The nanobody in this run covered a mixed surface on 8-oxo-dGTP diphosphatase from a Chlorobiota bacterium. The patch took in a loop rich in proline, the first turns of a neighbouring helix, and a largely charged stretch of strands and loops to one side.

Target sequence: MKKQVVVGILMNAEKQVFIAQRSASSTYPLKWEFPGGKNEGEESFEEALKRELNEELGCEIHPPFELFHSNEIIYDDGGSFSVRFYIVRCELPTIESTLWEHMKHEHIHNLHLYDMLEGNREVVKLLQEHYS

Starting nanobody (VHH): QVQLQESGGGLVQAGGSLRLSCAASGNISSINYMGWYRQAPGKEREFVAGIYSGNTAYADSVKGRFTISRDNAKNTVYLQMNSLKPEDTAVYYCAAWDNKSESAYWGQGTQVTVSS

Computed backbone of the complex, before any changes:
């Protein structure tokens, strides 16, 4: 069965989004990404998104979740995932975490200044085009 | 599909009240969430209040002033807005979520203007 990944583009009224920098010891070290994770068991995309964002950020999110972009990604290790990017309209969390090197509330127009994970770079371009 | 129709917006002085309504029609059997969002000029849409399986949630900026409720017989959600402030000025959108199709539906919006 193909693995499914959900990604939350948390966005506030000021067009800022939440991004985080991967740890130095992770795959793709020090790259920036939107938060998310793999679907587990038979959970829906909504259930997975709520669970992942609560686990990683401690935030409770509410629908509607706006599907912004989706694709199939093949990583360097040969894994294959279907990835969905949802816009989630909420206040951006402020957290302390050991999972990431850094976390930022960053304006969409500035996202090109970050060394984003390859799978997220197209999404950054699309966000800047849609929300300019 | 699902159609949402907002009503009840208008001009009101600060400290006043308005009641917004959102009537849902169409194939609504899988709608498990309805909520209110607002968009001020130059900003993005932000969450205001929502109702999910009888539970309610509110943005911090409106807690204690706004109340969401639902009339299941009329398939209508209401937003009672009290103690209105100029900062509440926005277009208010009704939203619904269909949990079977995992799809969002939006109304056309209703303008709320709060004058000082």
């Amino acid at each position: 069965m193909k693995k499914q990944v959900v990604v939350g583009i948390l966005m506030n009224a000021e067009k800022q989004v939440f991004i985080a920098q991967r740890s130095a010891s992770s795959t793709y070290p020090l790259k920036w990404e939107f938060p998310g994770g793999k679907n587990e068991g038979e959970e829906s995309f909504e259930e997975a998104l709520k669970r992942e964002l609560n686990e990683e950020l401690g935030c409770e999110i509410h629908p509607p979740f706006e599907l912004f972009h989706s694709n199939e990604i093949i990583y360097d290790d040969g894994g294959s995932f279907s990835v969905r990017f949802y816009i989630v309209r909420c206040e951006l969390p402020t957290i302390e975490s050991t999972l990431w090197e850094h976390m930022k509330h960053e304006h969409i127009h500035n996202l090109h200044l970050y060394d984003m994970l390859e799978g997220n770079r197209e999404v950054v371009k699309l966000l800047q085009e849609h929300y300019s | 599909q699902v159609q949402l129709q907002e009503s009840g917006g208008g001009l009101v002085q600060a400290g006043g009240s308005l009641r917004l309504s959102c009537a849902a029609s169409g194939n609504i059997s899988s709608i498990n969430y309805m909520g209110w969002y607002r968009q001020a000029p130059g900003k993005e849409r932000e969450f205001v209040a929502g109702i999910y399986s009888g539970n309610t949630a509110y943005a911090d900026s409106v807690k204690g002033r706004f109340t969401i409720s639902r009339d299941n017989a009329k398939n209508t959600v209401y937003l009672q807005m009290n103690s209105l402030k100029p900062e509440d000025t926005a277009v208010y959108y009704c939203a619904a979520w269909d949990n079977k199709s995992e799809s969002a539906y939006w109304g056309q919006g209703t303008q709320v203007t709060v004058s000082s």

Residues are numbered sequentially along each chain, not by an antibody scheme. All structures and binding changes described here were computed, and none was measured.

At the start, the target's H62, P63, P64 and F65 lay against binder residues from the CDRs and the framework. CDR3 also reached the target's helix at F45 and E46, while framework residues 43 to 46 of the binder met the region around the target's A13, E14 and R89. Each step made one mutation in the parent sequence, meaning the best design up to that point.

## Step 1: E102Q

With E102Q in the binder's CDR3, predicted affinity fell sharply. The glutamate had rested against the target's F45 and hydrogen-bonded to its backbone, whereas the glutamine variant could not be placed reliably on the target. F45 lies at the start of a helix, where exposed backbone NH groups favor a negatively charged partner. Glutamine keeps the shape of glutamate but not its charge, so the loss of charge was a likely cause.

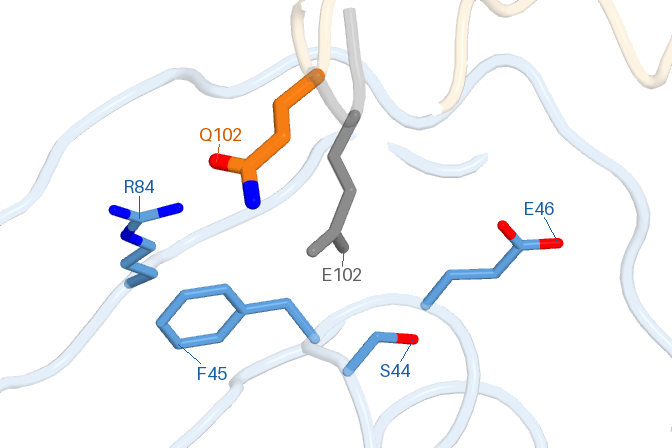
E102Q laid onto the parent's pose near target S44, F45 and E46, with the old side chain in gray, the new one in orange and target residues in blue. Only one of the repeated predictions is pictured each time, with dashes for its possible hydrogen bonds; the text goes by what most predictions agree on, which may be fewer bonds.

## Step 2: E102L

Leucine at the same position, E102L, brought a large fall in predicted affinity and left the binding mode uncertain. A hydrophobic side chain might in principle suit the ring of the target's F45, but leucine cannot accept a hydrogen bond. The result suggested that glutamate's bond to the backbone mattered more than nonpolar contact with the ring.

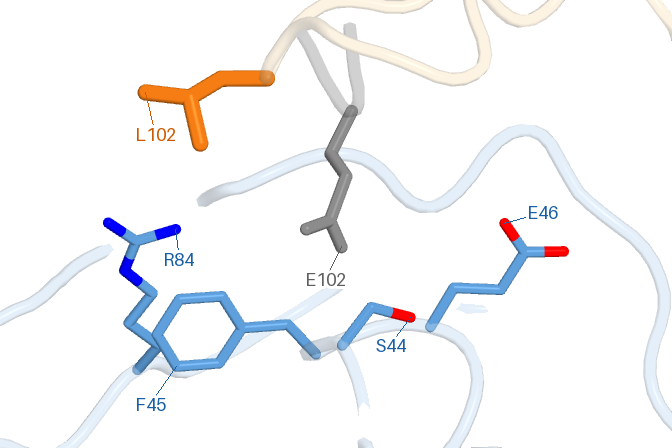
E102L overlaid on the parent's pose, beside target S44, F45 and E46.

## Step 3: Y52S

Predicted affinity dropped steeply with Y52S in CDR2. In the starting model the tyrosine only grazed the target's E46 and K50, yet with serine no dependable complex emerged. Such light contacts did not explain so large an effect. The ring may have supported nearby binder residues, or contributed more to the interface than that model showed.

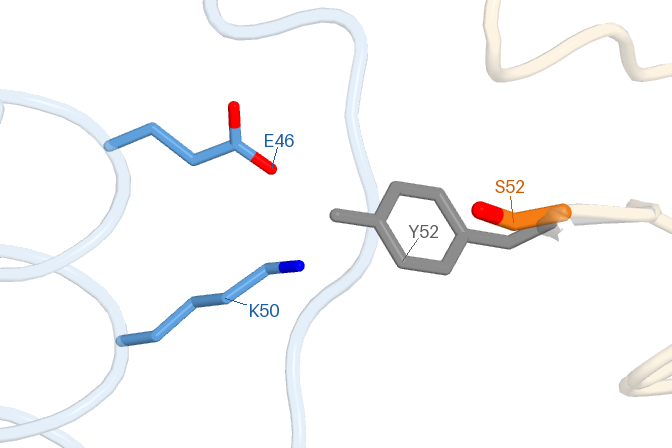
Y52S placed in the parent's pose, with target E46 and K50.

## Step 4: Y33M

The CDR1 mutation Y33M lowered predicted affinity greatly. The tyrosine had lain against the target's H62, P63 and P64 and formed a hydrogen bond to the backbone of P63. With methionine, the binder's position became uncertain. Aromatic rings stack well against proline and histidine, and a flexible chain with no hydroxyl probably replaced neither that flat surface nor the hydrogen bond.

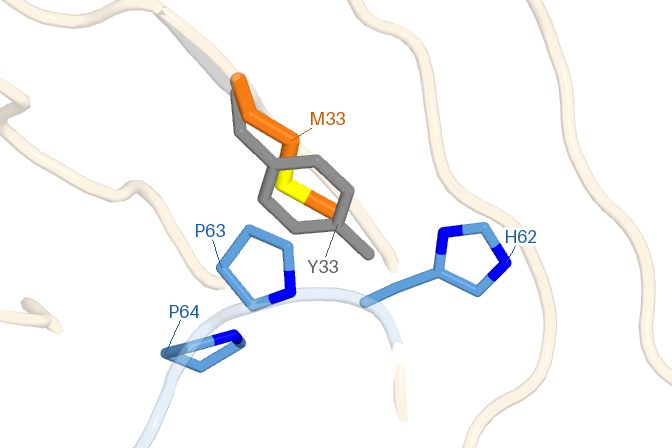
Y33M superimposed on the parent's pose next to target H62, P63 and P64.

## Step 5: E102D

Shortening the CDR3 glutamate with E102D made predicted affinity fall a long way, and the model found no trustworthy arrangement for the pair. Aspartate keeps the negative charge but is shorter by a methylene group. Charge alone was therefore not enough, and the carboxylate probably needed glutamate's length to reach the backbone of the target's F45.

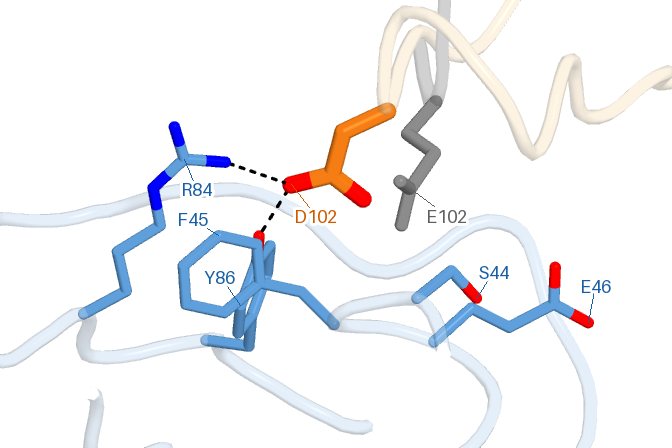
E102D with target S44, F45, E46, R84 and Y86.

## Step 6: Y33I

Y33I caused a steep decline in predicted affinity. The tyrosine's contacts with the target's H62, P63 and P64 gave way to a complex too uncertain to interpret. Isoleucine is branched and stiffer than methionine, but it likewise lacks a ring and a hydroxyl. Together, the two variants suggested that hydrophobic bulk was a poor substitute for tyrosine against this loop. After this step, the starting design was still the parent sequence.

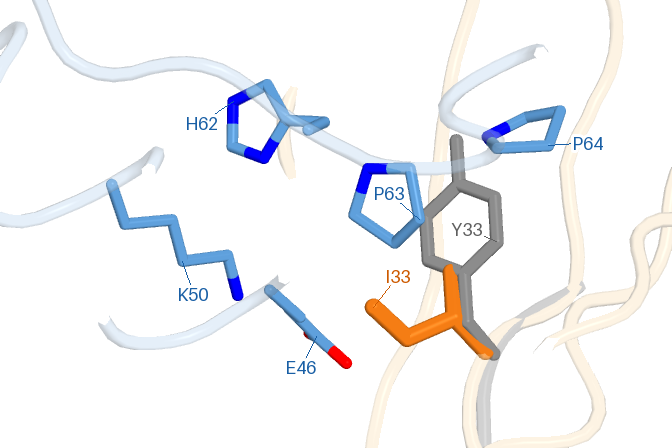
Y33I set into the parent's pose, with target H62, P63 and P64 among the residues drawn.

## Step 7: I28T

Predicted affinity rose with I28T in CDR1. Neither the isoleucine nor the threonine made lasting contact with the target, so the contacts did not account for the gain. A smaller, more polar residue may have suited the conformation of CDR1 and helped indirectly, though that remained a guess. The I28T variant became the parent sequence.

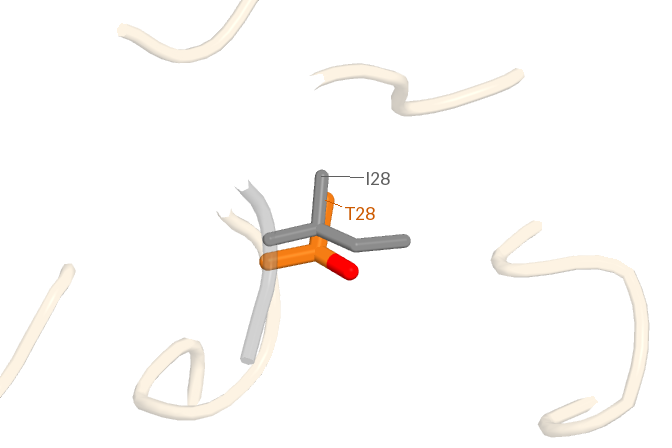
I28T, with no target residue near enough to be drawn.

## Step 8: A104I

On the new parent, A104I in CDR3 sent predicted affinity far down. The alanine had touched the target's P64, and the isoleucine variant had no well-defined position on the target. The binder's Y33, Y37, A95, W97 and W106 also surrounded that proline in the starting model. A larger, branched side chain probably crowded this space or disturbed the shape of CDR3.

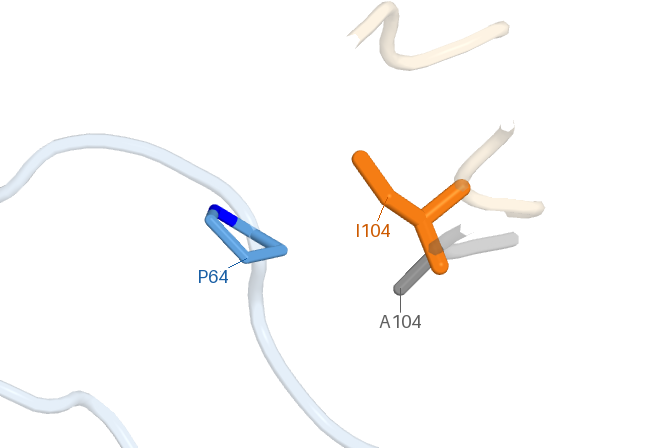
A104I beside target P64.

## Step 9: N55R

Predicted affinity fell with N55R in CDR2. The asparagine had made no persistent contact, and the arginine formed a salt bridge with the target's E60. Elsewhere, however, the binder's W106 lost contact with the target's E66, and the binder's D60 came up against the target's E91, bringing like charges together. These shifts may have outweighed the new bridge, since salt bridges at the edge of an interface compete with water and often yield little. The parent sequence kept its asparagine.

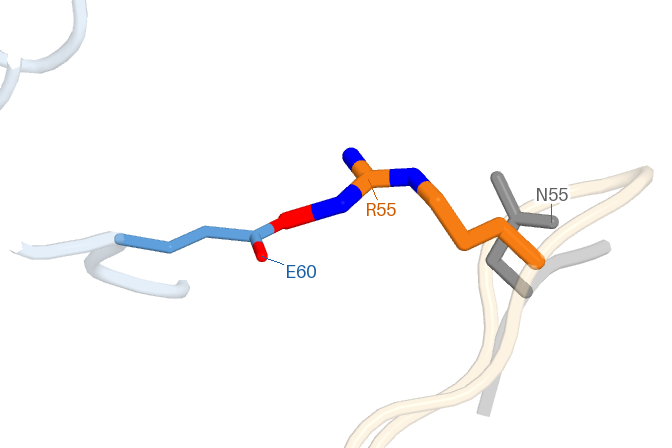
N55R and target E60.

## Step 10: E102R

Reversing the charge in CDR3 with E102R produced a large drop in predicted affinity. In this parent, the glutamate leaned on the target's F45 and hydrogen-bonded to the backbone of both F45 and E46. The arginine variant could not be positioned with any certainty. Although the target's E46 is acidic, the binder had been engaging its backbone here, and a positive hydrogen-bond donor is a poor match for the NH groups at the start of a helix.

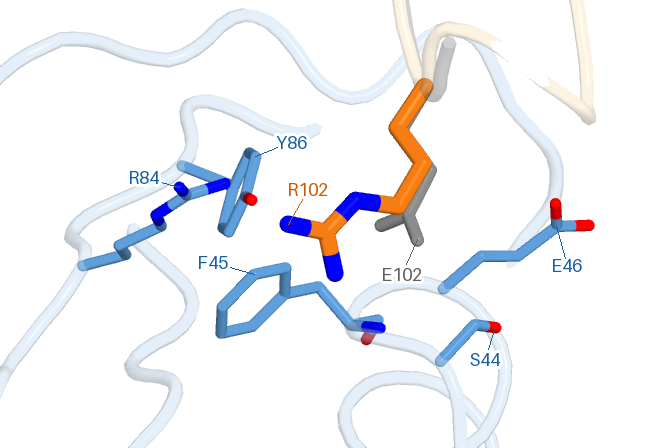
E102R overlaid on the parent's pose near target S44, F45, E46, R84 and Y86.

## Step 11: Y52R

Y52R cut predicted affinity severely. In the parent carrying I28T, the tyrosine hydrogen-bonded to the target's E46 and lay against P63, while the arginine variant gave no reliable complex. Arginine could in principle pair with that glutamate, but it would also bring positive charge near the target's K50. As with serine, the loss of a rigid ring holding a hydroxyl at the right distance was a plausible cause.

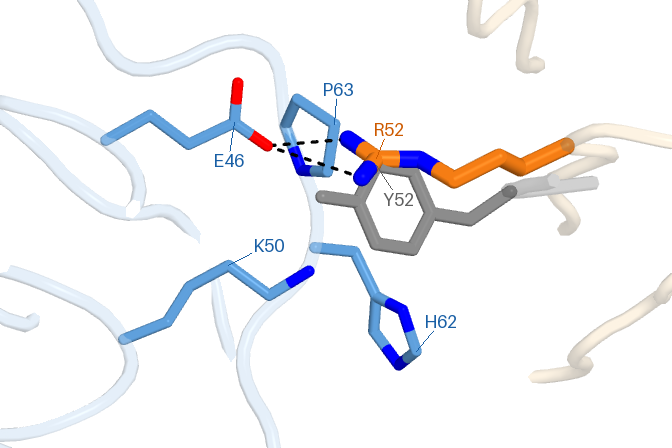
Y52R among target E46, K50, H62 and P63.

## Step 12: E102D

E102D was tried again, now alongside T28, and predicted affinity once more fell heavily. The glutamate's hydrogen bonds to the backbone of the target's F45 and E46 had no dependable counterpart, because the placement of the whole binder was in doubt. The same result in two backgrounds strengthened the inference that side-chain length mattered here.

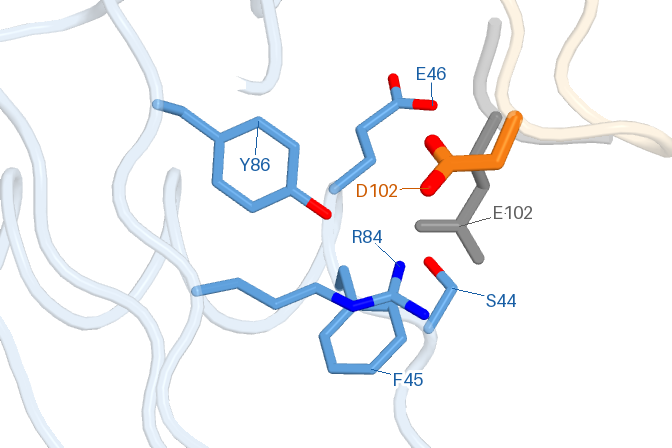
E102D laid onto the pose of the I28T parent, near target S44, F45 and E46.

## Step 13: A57L

With A57L in CDR2, predicted affinity rose sharply. The alanine had already touched the target's H62, and the leucine kept that partner while offering more nonpolar surface. The binder's Y52 also gained contact with H62, and the binder's A104 lost contact with the target's P64. Leucine probably filled spare room beside the histidine ring and helped CDR2 close around it. The mutation joined I28T in the parent sequence.

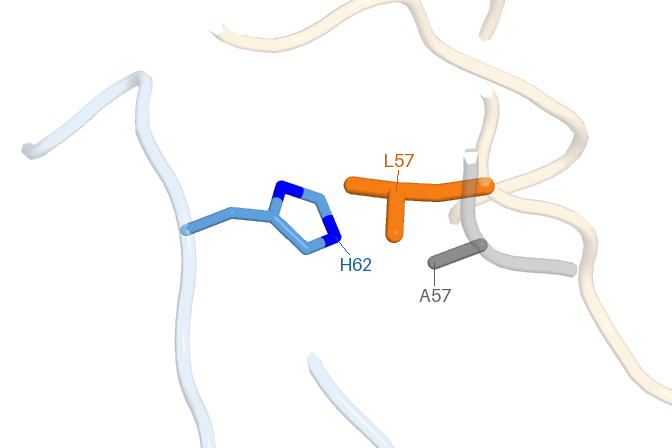
A57L next to target H62.

## Step 14: W97L

A large fall in predicted affinity followed W97L in CDR3. The tryptophan had spanned the target's E46, P63, P64 and F65 and hydrogen-bonded to E46, linking the helix to the proline loop. With leucine, the model could not settle on a binding mode. Leucine has neither the broad face of the indole ring nor its NH donor, and either loss could have contributed.

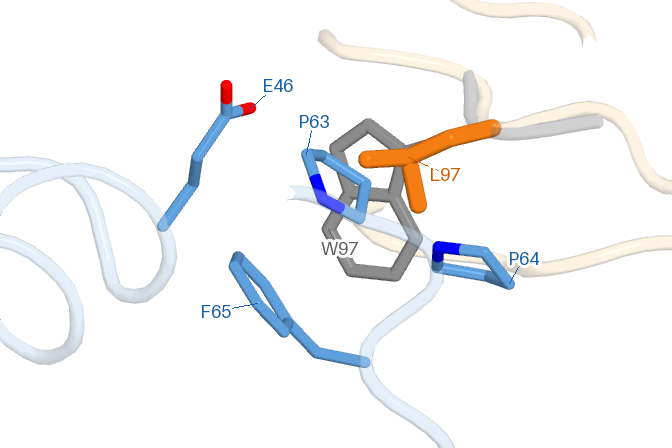
W97L placed in the parent's pose, with target E46, P63, P64 and F65.

## Step 15: Y52G

Removing the side chain altogether with Y52G drove predicted affinity steeply down. In the parent carrying L57, the tyrosine hydrogen-bonded to the target's E46 and K50 and nestled against K50, H62 and P63. The glycine variant had no credible placement. Glycine could supply none of those side-chain interactions and may also have loosened CDR2.

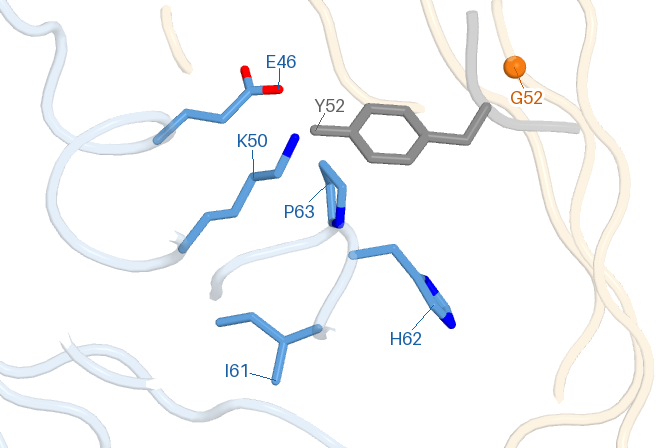
Y52G superimposed on the parent's pose near target E46, K50, H62 and P63.

## Step 16: Y52F

Predicted affinity fell greatly with Y52F, and the complex became uncertain. Phenylalanine retains the ring that had met the target's H62 and P63, and lacks only the hydroxyl. That pointed to the hydrogen bonds with the target's E46 and K50 as an important contribution. Since serine had offered a hydroxyl without the ring, the position appeared to need both together.

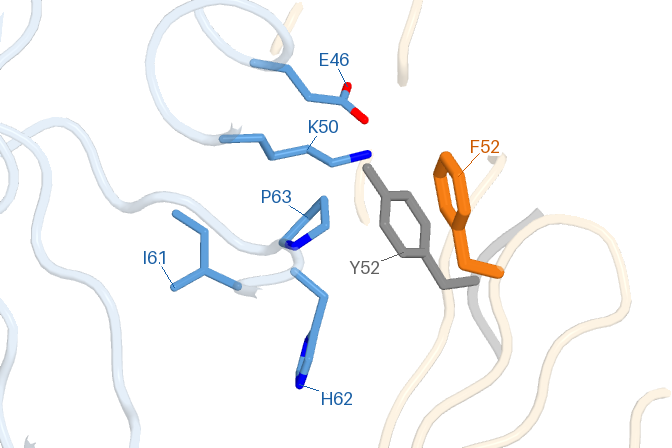
Y52F overlaid on the parent's pose, with target E46, K50, H62 and P63.

## Step 17: E102Y

E102Y led to a large fall in predicted affinity. The parent's glutamate sat against the target's S44 and F45 and bonded to the backbone of F45 and E46, whereas the tyrosine variant could not be located reliably on the target. Tyrosine is bulky and neutral, and probably could not cap the helix as the carboxylate did. The parent sequence stayed unchanged.

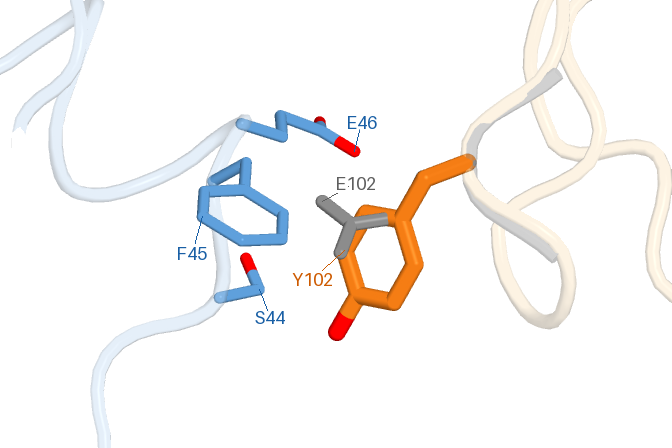
E102Y set into the parent's pose beside target S44, F45 and E46.

## The resulting design

The best design carried I28T and A57L. Its predicted affinity was far higher than that of the starting nanobody, and its interface was modelled with confidence.

Final sequence: QVQLQESGGGLVQAGGSLRLSCAASGNTSSINYMGWYRQAPGKEREFVAGIYSGNTLYADSVKGRFTISRDNAKNTVYLQMNSLKPEDTAVYYCAAWDNKSESAYWGQGTQVTVSS

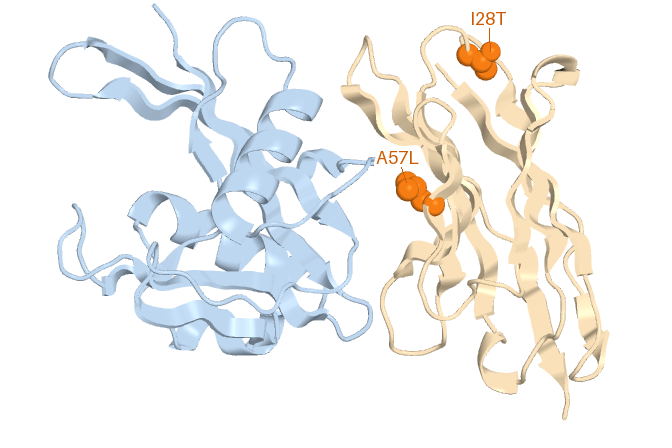
The whole final complex, with the target in pale blue, the binder in pale orange and the side chains that differ from the start as orange spheres.

## What this target wants from a binder

The predictions favored aromatic side chains around the target's H62, P63, P64 and F65. These were tyrosine at binder position 33, tryptophan at 97, and tyrosine at 52, whose hydroxyl reached the target's E46 and K50. At the start of the target's helix they favored glutamate at binder position 102, apparently for both its charge and its length. Leucine was preferred to alanine at 57, beside the target's H62, and threonine to isoleucine at 28, for reasons the contacts did not reveal.

The binder's framework also carried part of the modelled interface. Its Y37 and W106 flanked the target's P64, its F47 met the target's H62, and its K43 and E44 formed salt bridges with the target's E14 and R89, respectively. These positions were never mutated, so their importance was untested.

The predictions argued against replacing the aromatic residues at binder positions 33, 52 and 97 with non-aromatic ones, removing the hydroxyl at 52, or making 102 shorter, neutral or positive. They also disfavored the extra bulk of isoleucine at 104, and arginine at 55 despite the salt bridge it formed.